The target was the probable flagellum biosynthesis repressor protein FlbT from Rhodopseudomonas palustris.

Target sequence: MPLRVELKPFERIVIGQSVITNSDTRTTFLIDGDAPILREKDILTAETANTPVKRIYLCVQMMYLQNDIPAYQDLYLGFIKELIEAVPSFRETIEATSNHILSGNLYKALRELRPLIKREEELLSR

Starting antibody Fv, numbered sequentially along each chain: VH: QVQLVQSGAEVKKPGASVKVSCKASGYDFNKAILHWVRQAPGQGLEWMGYIAAKTRFIKYNEKFKGKATMTSDTSASTAYMELSSLRSDDTAVYYCARSDNLITGTMHYWGQGTTVTVSS VL: DIVMTQSPSTLSASVGDRVTITCKASQSISKDLAWYQQKPGKAPKLLISDASSLQSGVPSRFSGSGSGTEFTLTISSLQPDDFATYFCQQHSFGTVTFGQGTKLEIK

Structure prediction before any mutation:
Amino acid sequence: MPLRVELKPFERIVIGQSVITNSDTRTTFLIDGDAPILREKDILTAETANTPVKRIYLCVQMMYLQNDIPAYQDLYLGFIKELIEAVPSFRETIEATSNHILSGNLYKALRELRPLIKREEELLSR
Amino acid sequence: QVQLVQSGAEVKKPGASVKVSCKASGYDFNKAILHWVRQAPGQGLEWMGYIAAKTRFIKYNEKFKGKATMTSDTSASTAYMELSSLRSDDTAVYYCARSDNLITGTMHYWGQGTTVTVSS
Amino acid sequence: DIVMTQSPSTLSASVGDRVTITCKASQSISKDLAWYQQKPGKAPKLLISDASSLQSGVPSRFSGSGSGTEFTLTISSLQPDDFATYFCQQHSFGTVTFGQGTKLEIK
């Protein structure tokens, strides 16, 4: 089933190994295939991944975009150990995220982490 | 019902290799983490490592790096563990065991074990 | 590596006795500990996960407790079926270590 994508003016999207920047008008198109897809709002960089949960997200993002779980799995395991030791209440969500990674459902793993980023932000704003 | 059925006993000479199989049924193999655990005669349990069945992520106990090779075949619902350069102290029962969670590593299901005997 | 030290190595007891087996971790493992029972010639069987969570079908006379570095398995009233070897197992984040085992023998 093709994925329908709508981009705002100048919105960026990653498709496969390419970054696409929309022009000055709204564009709609269909994507049919297996390439990883992430919108600009869902992408973290080394600079913006400045909290423990965001670093975990970036790690899974790299697994997804590069289709390479083994390259990032040891880093992921180290990050989740540190997070769960510091914030035990996050364990259940990290277990769910890890189960998605085991199944190869990396986009679902990223979606699982987004609410956890918000919970982390609430803890850090104290 | 989850079952793990292992290949039969092996008798080998030092320097040989052995490949043990672990066939899973009754559960989604693609969600499994398969551990390998050895038990020398009269000894305790020694963890060798695991393989995530679908993604083929592998974690070895450092003691067994270069000695053990773990693989999986999702179309056959089977995990394999190969030992190379066998020595007499590799004589043991080798178990496969399944966990479903990277974090909790608890092994809910065990194969019946495969006896590997290495003698000159 | 996390070392798991189990005591005693061998325990002799009679039917009806209360027994306790201790497992000590070389560093904190929170509650990431499981207990297994193994009978001669058989694969291990999971009894308890997460230090204290009893597995389905395991008799209520088995209980686990502890967190951090020290854990116990207790059998409140031994039955003939309980004579076996018991192992603890830590599973902290991608590694596994077993205790050396406790052989529970009939007196």

Every structure and outcome described here came from computational prediction, and no affinity was measured.

## Step 1: Heavy 54, 100 and 101

The mutations heavy K54S + D100R + N101Y were made in the starting design, which could not be placed reliably on the target. The variant ranked worse. Its placement was also uncertain, so no contact could explain the result, and the starting design remained the parent sequence.

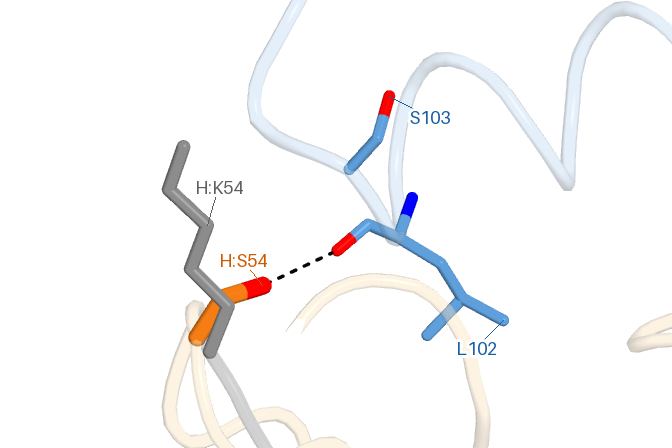
Heavy K54S is shown with target Leu102 and Ser103, with the old side chain in gray, the new one in orange and target residues in blue. Each close-up shows one of several predicted models, with close polar atoms joined by dashes; the text follows the consensus of the predictions, so the two can differ.

## Step 2: Heavy 31, light 27 and 93

Heavy K31Y + light Q27D + light F93D made the binder more negative at positions with no defined partners. This combination underperformed in silico. It yielded no trustworthy binding geometry to interpret and was dropped.

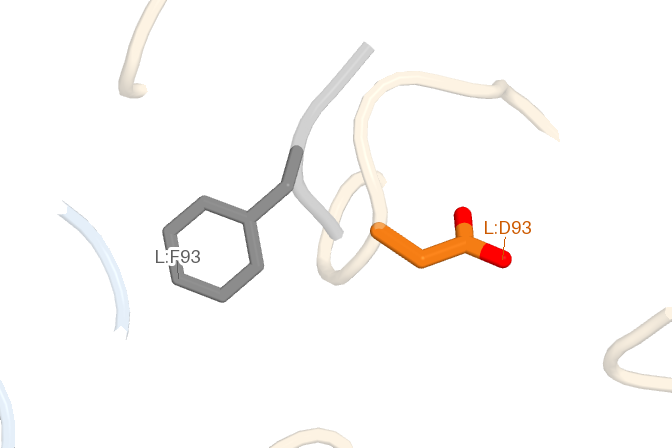
Light F93D is shown with the old binder laid onto the new pose and no target residue near enough to draw.

## Step 3: Heavy 100, 101 and 105

Heavy D100E + N101S + G105L altered CDR-H3, whose contacts were still undefined. The modelled interface improved, and the variant became the parent sequence.

Heavy Ser101 hydrogen-bonded to target Glu95, heavy Glu100 grazed target Asn99, and heavy Leu105 had no persistent partner. A hydroxyl is a good donor to a carboxylate and may have helped locate the loop, although no mutation was tested alone.

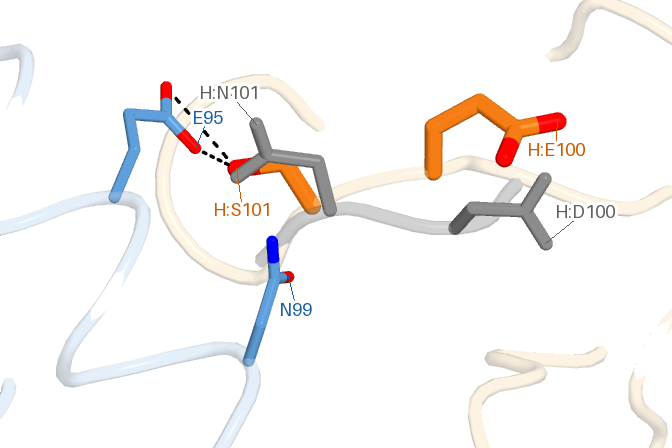
Heavy N101S + D100E are shown with target Glu95 and Asn99.

## Step 4: Heavy 33, 53 and 57

Next came heavy I33L + A53P + F57I. Heavy Ile33 had rested on target Leu102 and heavy Phe57 on target Gln73, while heavy Ala53 had no stable contact. The variant outperformed the parent sequence in silico and replaced it.

Heavy Leu33 kept its partner, heavy Pro53 found none, and heavy Ile57 reached target Ile69 as well as Gln73. Hydrogen bonds formed from heavy Thr55 to the backbone of target Leu102 and from heavy Thr104 to target Glu95, and light Asp32 made a salt bridge with target Arg91. Heavy Lys54 left target Ser103, and light Ser92 lost its bond to target Lys81. Such scattered changes suggested that a reshaped CDR-H2 had reseated the binder.

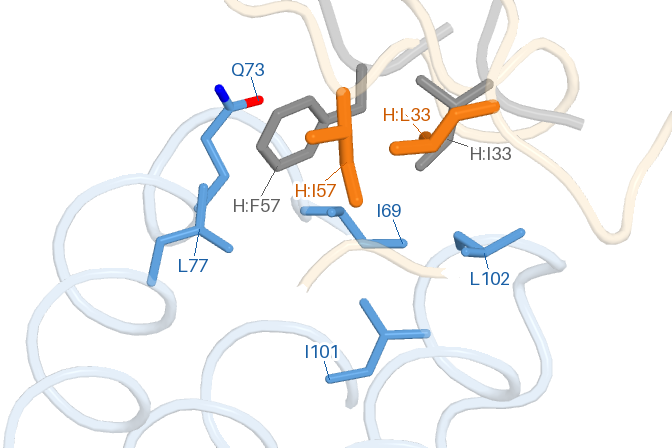
Heavy F57I + I33L are shown with target Ile69, Gln73 and Leu102.

## Step 5: Heavy 52 and 55, light 92

Heavy A52G + heavy T55S + light S92G trimmed three side chains. Heavy Ala52 had brushed target Leu102, as light Ser92 had target Lys81; heavy Thr55 had contacted target Ile69 and the Leu102 backbone. The design ranked better and was carried forward.

Heavy Ser55 packed against target Ile69 and Leu102, bonding backbone to backbone with the latter, and heavy Lys54 regained target Ser103. Neither glycine added a contact, so reduced bulk perhaps allowed a closer fit.

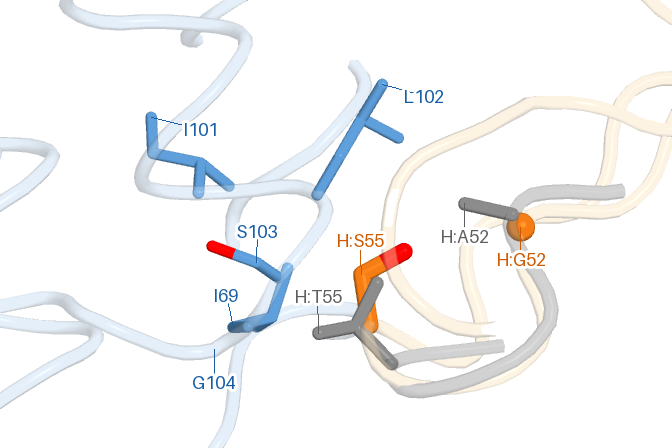
Heavy T55S + A52G are shown with target Ile69, Leu102 and Ser103.

## Step 6: Heavy 100 and 103

Heavy E100Y + I103H replaced a glutamate skimming target Asn99 and Leu102 and an isoleucine nestled against target Ile80, Ile84, Ile94 and Glu95. The modelled interface deteriorated.

Heavy His103 hydrogen-bonded to target Ser98 but lost the isoleucine cluster, and heavy Tyr100 had no lasting contact. Neighboring heavy Leu102 also left target Leu77 and Leu102. A polar ring probably suited this hydrophobic surface poorly.

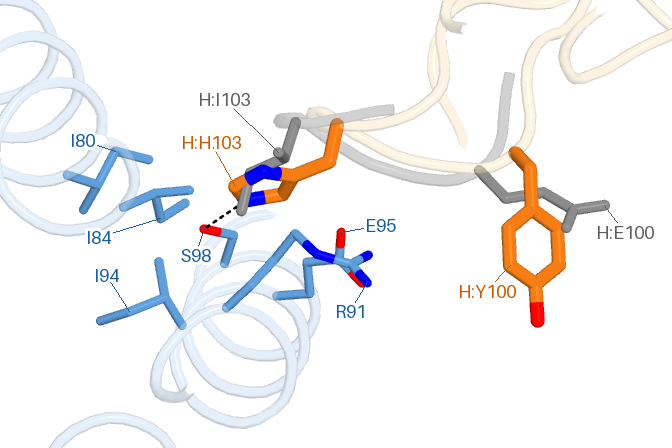
Heavy I103H + E100Y are shown with target Ile80, Ile84, Ile94, Glu95 and Ser98.

## Step 7: Heavy 31, 55 and 103

Before heavy K31V + S55A + I103S, the lysine had grazed target Leu102 and Ser103, the serine had lain against target Ile69 and Leu102, and the isoleucine had covered the target's isoleucine cluster. The variant ranked far worse.

Heavy Ser103 scarcely reached the target, and heavy Ala55 kept its packing without the backbone bond. Heavy Val31 changed little. As in step 6, lost hydrophobic burial at heavy 103 was a likely contributor.

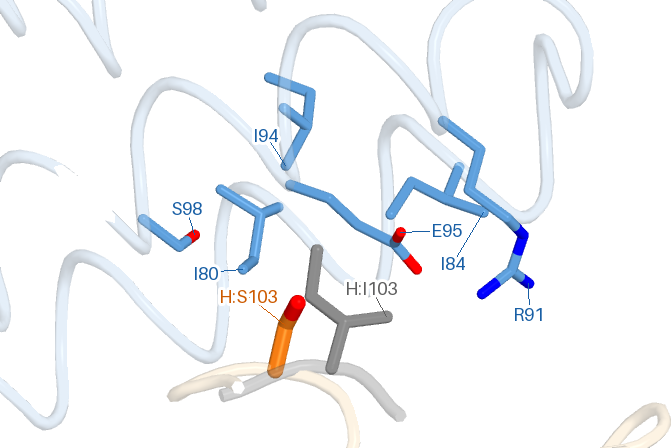
Heavy I103S is shown with target Ile80, Ile84, Ile94, Glu95 and Ser98.

## Step 8: Heavy 54, 102 and 104

Heavy K54Q + L102M + T104E changed a lysine touching target Ser103, a leucine against target Leu77, Ser98 and Leu102, and a threonine hydrogen-bonded to target Arg91 and Glu95. Together, the mutations were expected to hurt.

Heavy Gln54 kept its contact and heavy Met102 spread onto target Tyr76 and Ile101, but heavy Glu104 only brushed target Arg91. Broader packing apparently could not offset losing the threonine's bonds and placing an acid near target Glu95.

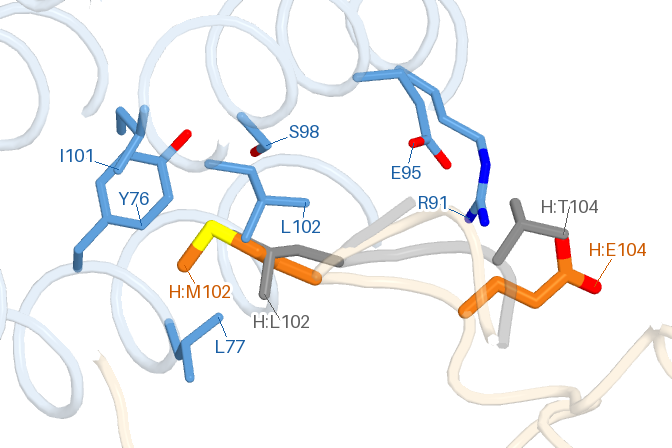
Heavy L102M + T104E are shown with target Tyr76, Leu77, Arg91 and Glu95.

## Step 9: Heavy 104 and 107, light 53

Heavy T104S + heavy M107L + light S53T were conservative mutations. Of the old residues, only heavy Thr104 had engaged the target, through Arg91 and Glu95. The design underperformed in silico.

Despite retaining a hydroxyl, heavy Ser104 made neither hydrogen bond. Threonine's methyl group may have oriented that hydroxyl, though indirect effects of the other mutations remained possible.

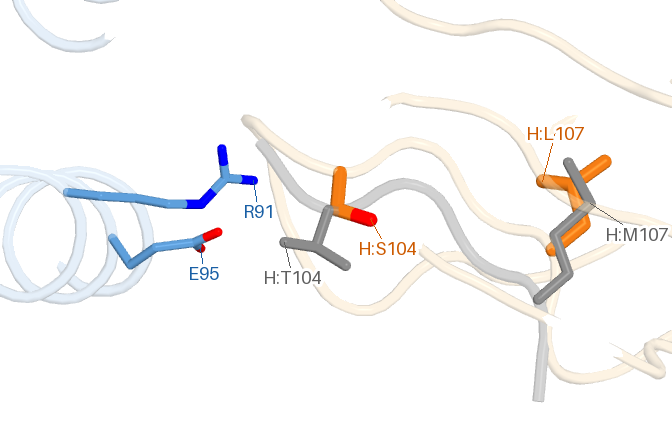
Heavy T104S + M107L are shown with target Arg91 and Glu95.

## Step 10: Heavy 104, light 92 and 93

Heavy T104H + light G92W + light F93D replaced the same bonded threonine, a glycine at the edge of target Lys81 and a phenylalanine packed against that lysine. The result ranked slightly worse.

Heavy His104 lost the hydrogen bonds and light Asp93 hardly met target Lys81, while light Trp92 lay against target Lys81 and Glu85. The new aromatic ring may have partly compensated for the one removed.

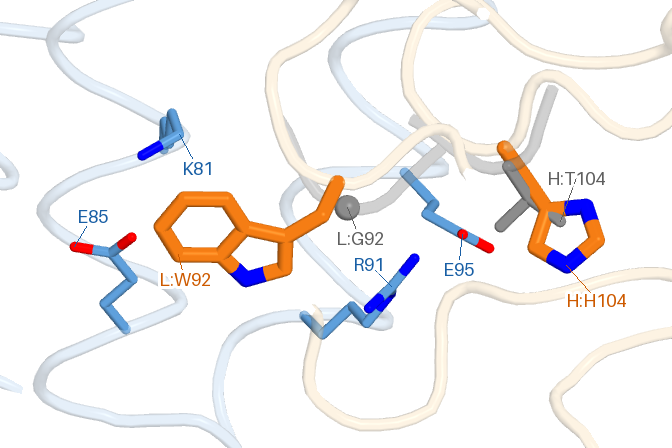
Heavy T104H + light G92W are shown with target Lys81, Glu85, Arg91 and Glu95.

## Step 11: Heavy 30 and 57, light 32

Heavy N30S + heavy I57N + light D32E followed. Heavy Asn30 had skimmed target Leu102 and Ser103, heavy Ile57 had covered target Ile69 and Gln73, and light Asp32 had paired with target Arg91. The modelled interface deteriorated sharply.

Heavy Ser30 and light Glu32 preserved the old contacts. Heavy Asn57 hydrogen-bonded to target Gln73 but gave up Ile69, and CDR-H3 lost packing on target Leu77, Ile84 and Leu102. The new polar bond seemed a poor exchange for hydrophobic contact.

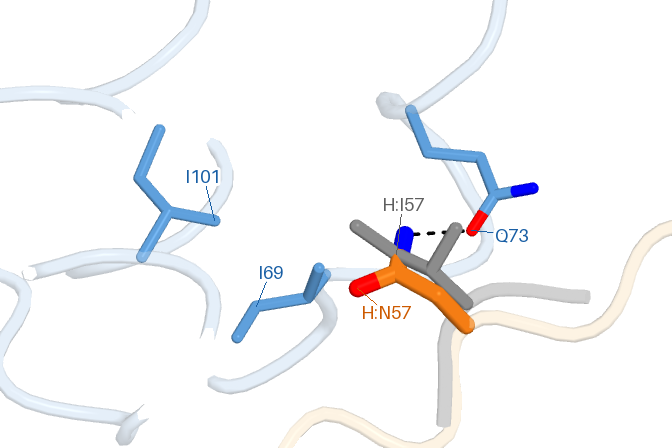
Heavy I57N is shown with target Ile69, Gln73 and Ile101.

## Step 12: Heavy 34 and 57

Heavy L34Y + I57M exchanged a leucine with no regular target partner and the isoleucine on target Ile69 and Gln73. This pair outperformed the parent sequence in silico and was retained.

Heavy Met57 held the same partners, and heavy Tyr34 acquired none. Heavy Tyr50 bonded to target Gln73, and light Phe93 extended onto target Ile80 and Ile84, while CDR-H3 surrendered some contacts, including that of heavy Ile103 with target Ile80. Either the flexible methionine or an internal effect of Tyr34 could have shifted the fit.

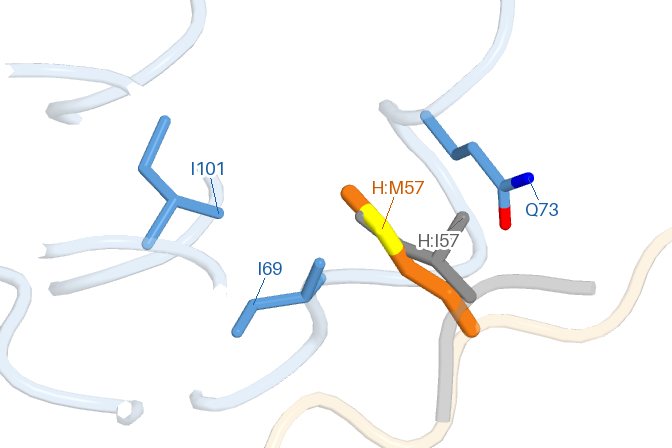
Heavy I57M is shown with target Ile69, Gln73 and Ile101.

## Step 13: Heavy 108, light 31

Heavy H108R + light K31D altered charges at two positions without steady target contacts. The ranking was essentially unchanged, and the parent sequence stayed.

Neither new residue engaged the target. Extra CDR-H3 packing may have balanced the loss of a salt bridge between heavy Lys59 and target Asp74.

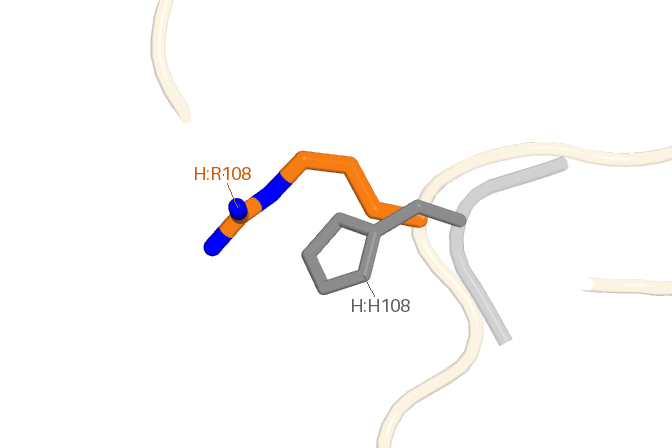
Heavy H108R is shown with no target residue close enough to draw.

## Step 14: Heavy 57, light 29 and 91

In heavy M57L + light I29V + light H91N, only the methionine had consistently touched the target, at Ile69 and Gln73. The set was expected to hurt.

Heavy Leu57 kept both partners, and the mutated light residues remained unengaged. Although CDR-H3 gained contacts, the heavy Lys59 salt bridge disappeared and light Phe93 left target Ile80, possibly reflecting a less favorable seating.

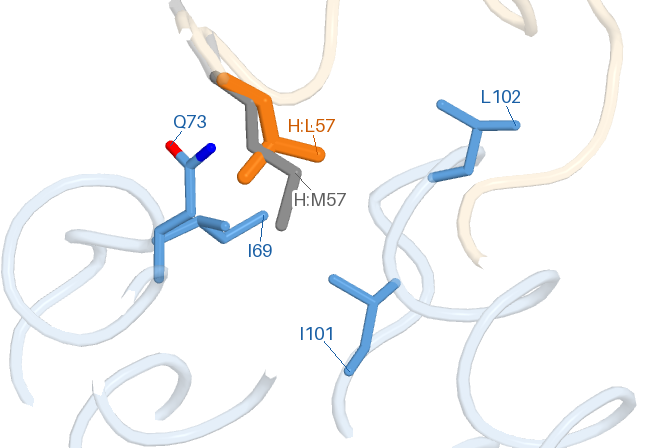
Heavy M57L is shown with target Ile69, Gln73, Ile101 and Leu102.

## Step 15: Light 52 and 91

Light S52T + H91L involved residues that had no sustained contact with the target. The variant performed about as well as the parent sequence in silico and was not adopted.

The replacements likewise found no partners, and CDR-H3 packing shifted. Both positions appeared to tolerate these side chains.

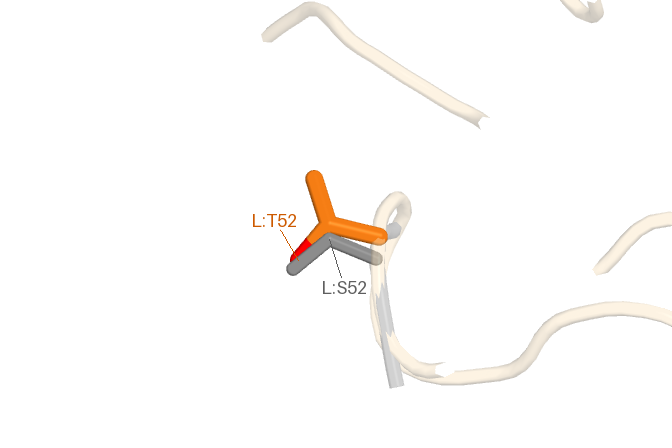
Light S52T is shown with no target residue within drawing range.

## Step 16: Heavy 57, light 53 and 92

Heavy M57L + light S53T + light G92S again combined the methionine on target Ile69 and Gln73 with two noncontacting positions. It ranked worse.

Heavy Leu57 preserved the local contacts, but heavy Arg56 left target Pro70 and light Phe93 left target Ile80 and Ile84. The resemblance to step 14 suggested that leucine's shape fitted less well, although it was never tested alone.

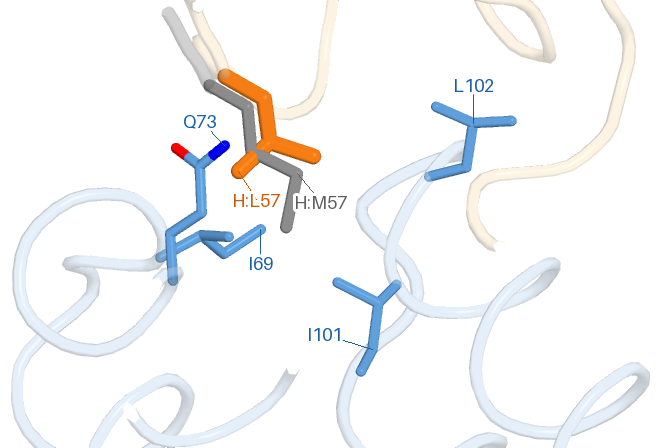
Heavy M57L is shown beside target Ile69, Gln73, Ile101 and Leu102.

## Step 17: Heavy 55 and 57

Heavy S55I + M57E changed two residues that shared target Ile69, the serine also touching target Leu102 and the methionine target Gln73. The pair underperformed in silico.

Heavy Ile55 retained its partners. Heavy Glu57 traded target Ile69 for Pro70 and lay near target Asp74, so charge repulsion probably compounded the loss of hydrophobic contact.

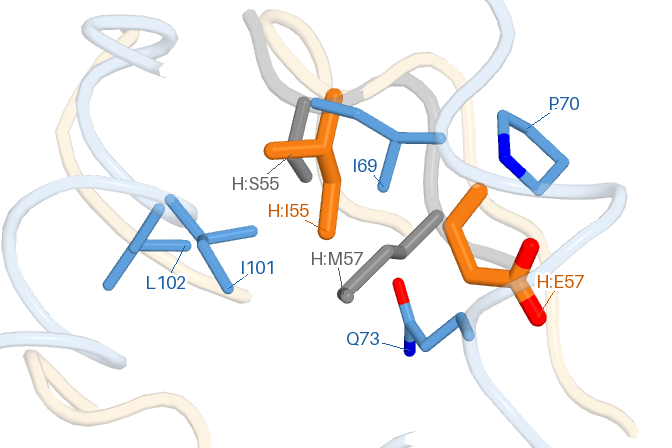
Heavy S55I + M57E are shown with target Ile69, Pro70, Gln73 and Leu102.

## Step 18: Heavy 32 and 59, light 32

Heavy A32L + heavy K59H + light D32Q replaced the lysine paired with target Asp74, along with an alanine and an aspartate that grazed target Leu102 and Arg91, respectively. The modelled interface deteriorated.

Heavy His59 merely brushed target Gln73, which also lost its bond to heavy Tyr50. Histidine is shorter than lysine and mostly neutral, making the missing salt bridge a plausible cause.

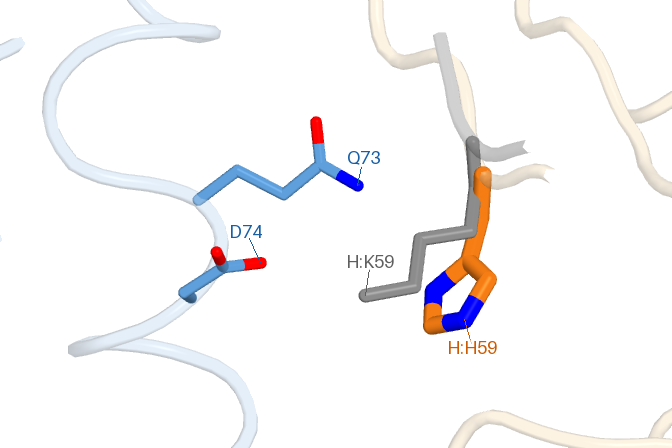
Heavy K59H is shown with target Gln73 and Asp74.

## Step 19: Heavy 57, light 31 and 32

Heavy M57I + light K31D + light D32Y changed the methionine on target Ile69 and Gln73, an unengaged lysine and the aspartate grazing target Arg91. The design ranked about level with the parent sequence, which was kept.

Heavy Ile57 held both partners, light Asp31 formed a salt bridge with target Arg91, and light Tyr32 packed against that arginine. These gains may have been offset by loss of the bond between heavy Tyr50 and target Gln73.

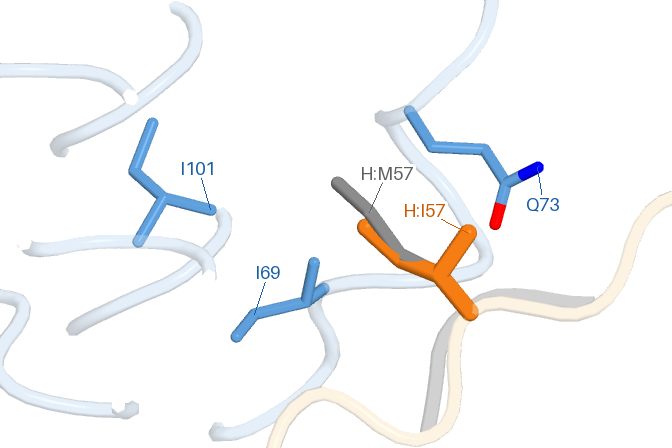
Heavy M57I is shown with target Ile69, Gln73 and Ile101.

## What the predictions favored

The best design arose in step 12 and carried the mutations of steps 3, 4, 5 and 12. It ranked far better than the start and had a confidently predicted interface.

Final sequence: VH: QVQLVQSGAEVKKPGASVKVSCKASGYDFNKALYHWVRQAPGQGLEWMGYIGPKSRMIKYNEKFKGKATMTSDTSASTAYMELSSLRSDDTAVYYCARSESLITLTMHYWGQGTTVTVSS VL: DIVMTQSPSTLSASVGDRVTITCKASQSISKDLAWYQQKPGKAPKLLISDASSLQSGVPSRFSGSGSGTEFTLTISSLQPDDFATYFCQQHGFGTVTFGQGTKLEIK

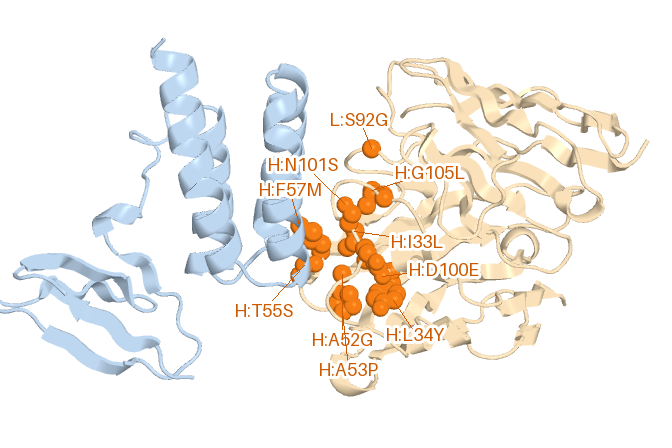
The final complex is shown with the target in pale blue, the binder in pale orange and side chains that differ from the start as orange spheres.

The predictions favored hydrophobic packing on the target's helices, bordered by polar contacts, though grouped mutations left each preference an inference. In heavy CDR-H2, this meant methionine or isoleucine at 57 against target Ile69 and Gln73, small residues at 52 and 55, and Lys59 opposite target Asp74. Heavy Tyr50, Lys54 and Arg56 completed that surface, and heavy Leu33 covered target Leu102.

In heavy CDR-H3, the models preferred aliphatic Leu102 and Ile103, which finally rested on target Leu77, Ser98 and Glu95. Heavy Thr104 was also favored, although its hydrogen bonds did not persist in the final model. Light Phe93 supplied an aromatic face for target Ile80, Lys81 and Ile84.

The changes to avoid, by these predictions, were polar residues at heavy 103; asparagine, glutamate or leucine at heavy 57; glutamate, serine or histidine at heavy 104; and loss of the positive charge at heavy 59. Designs that traded hydrophobic packing at heavy 57 or 103 for a new hydrogen bond ranked worse.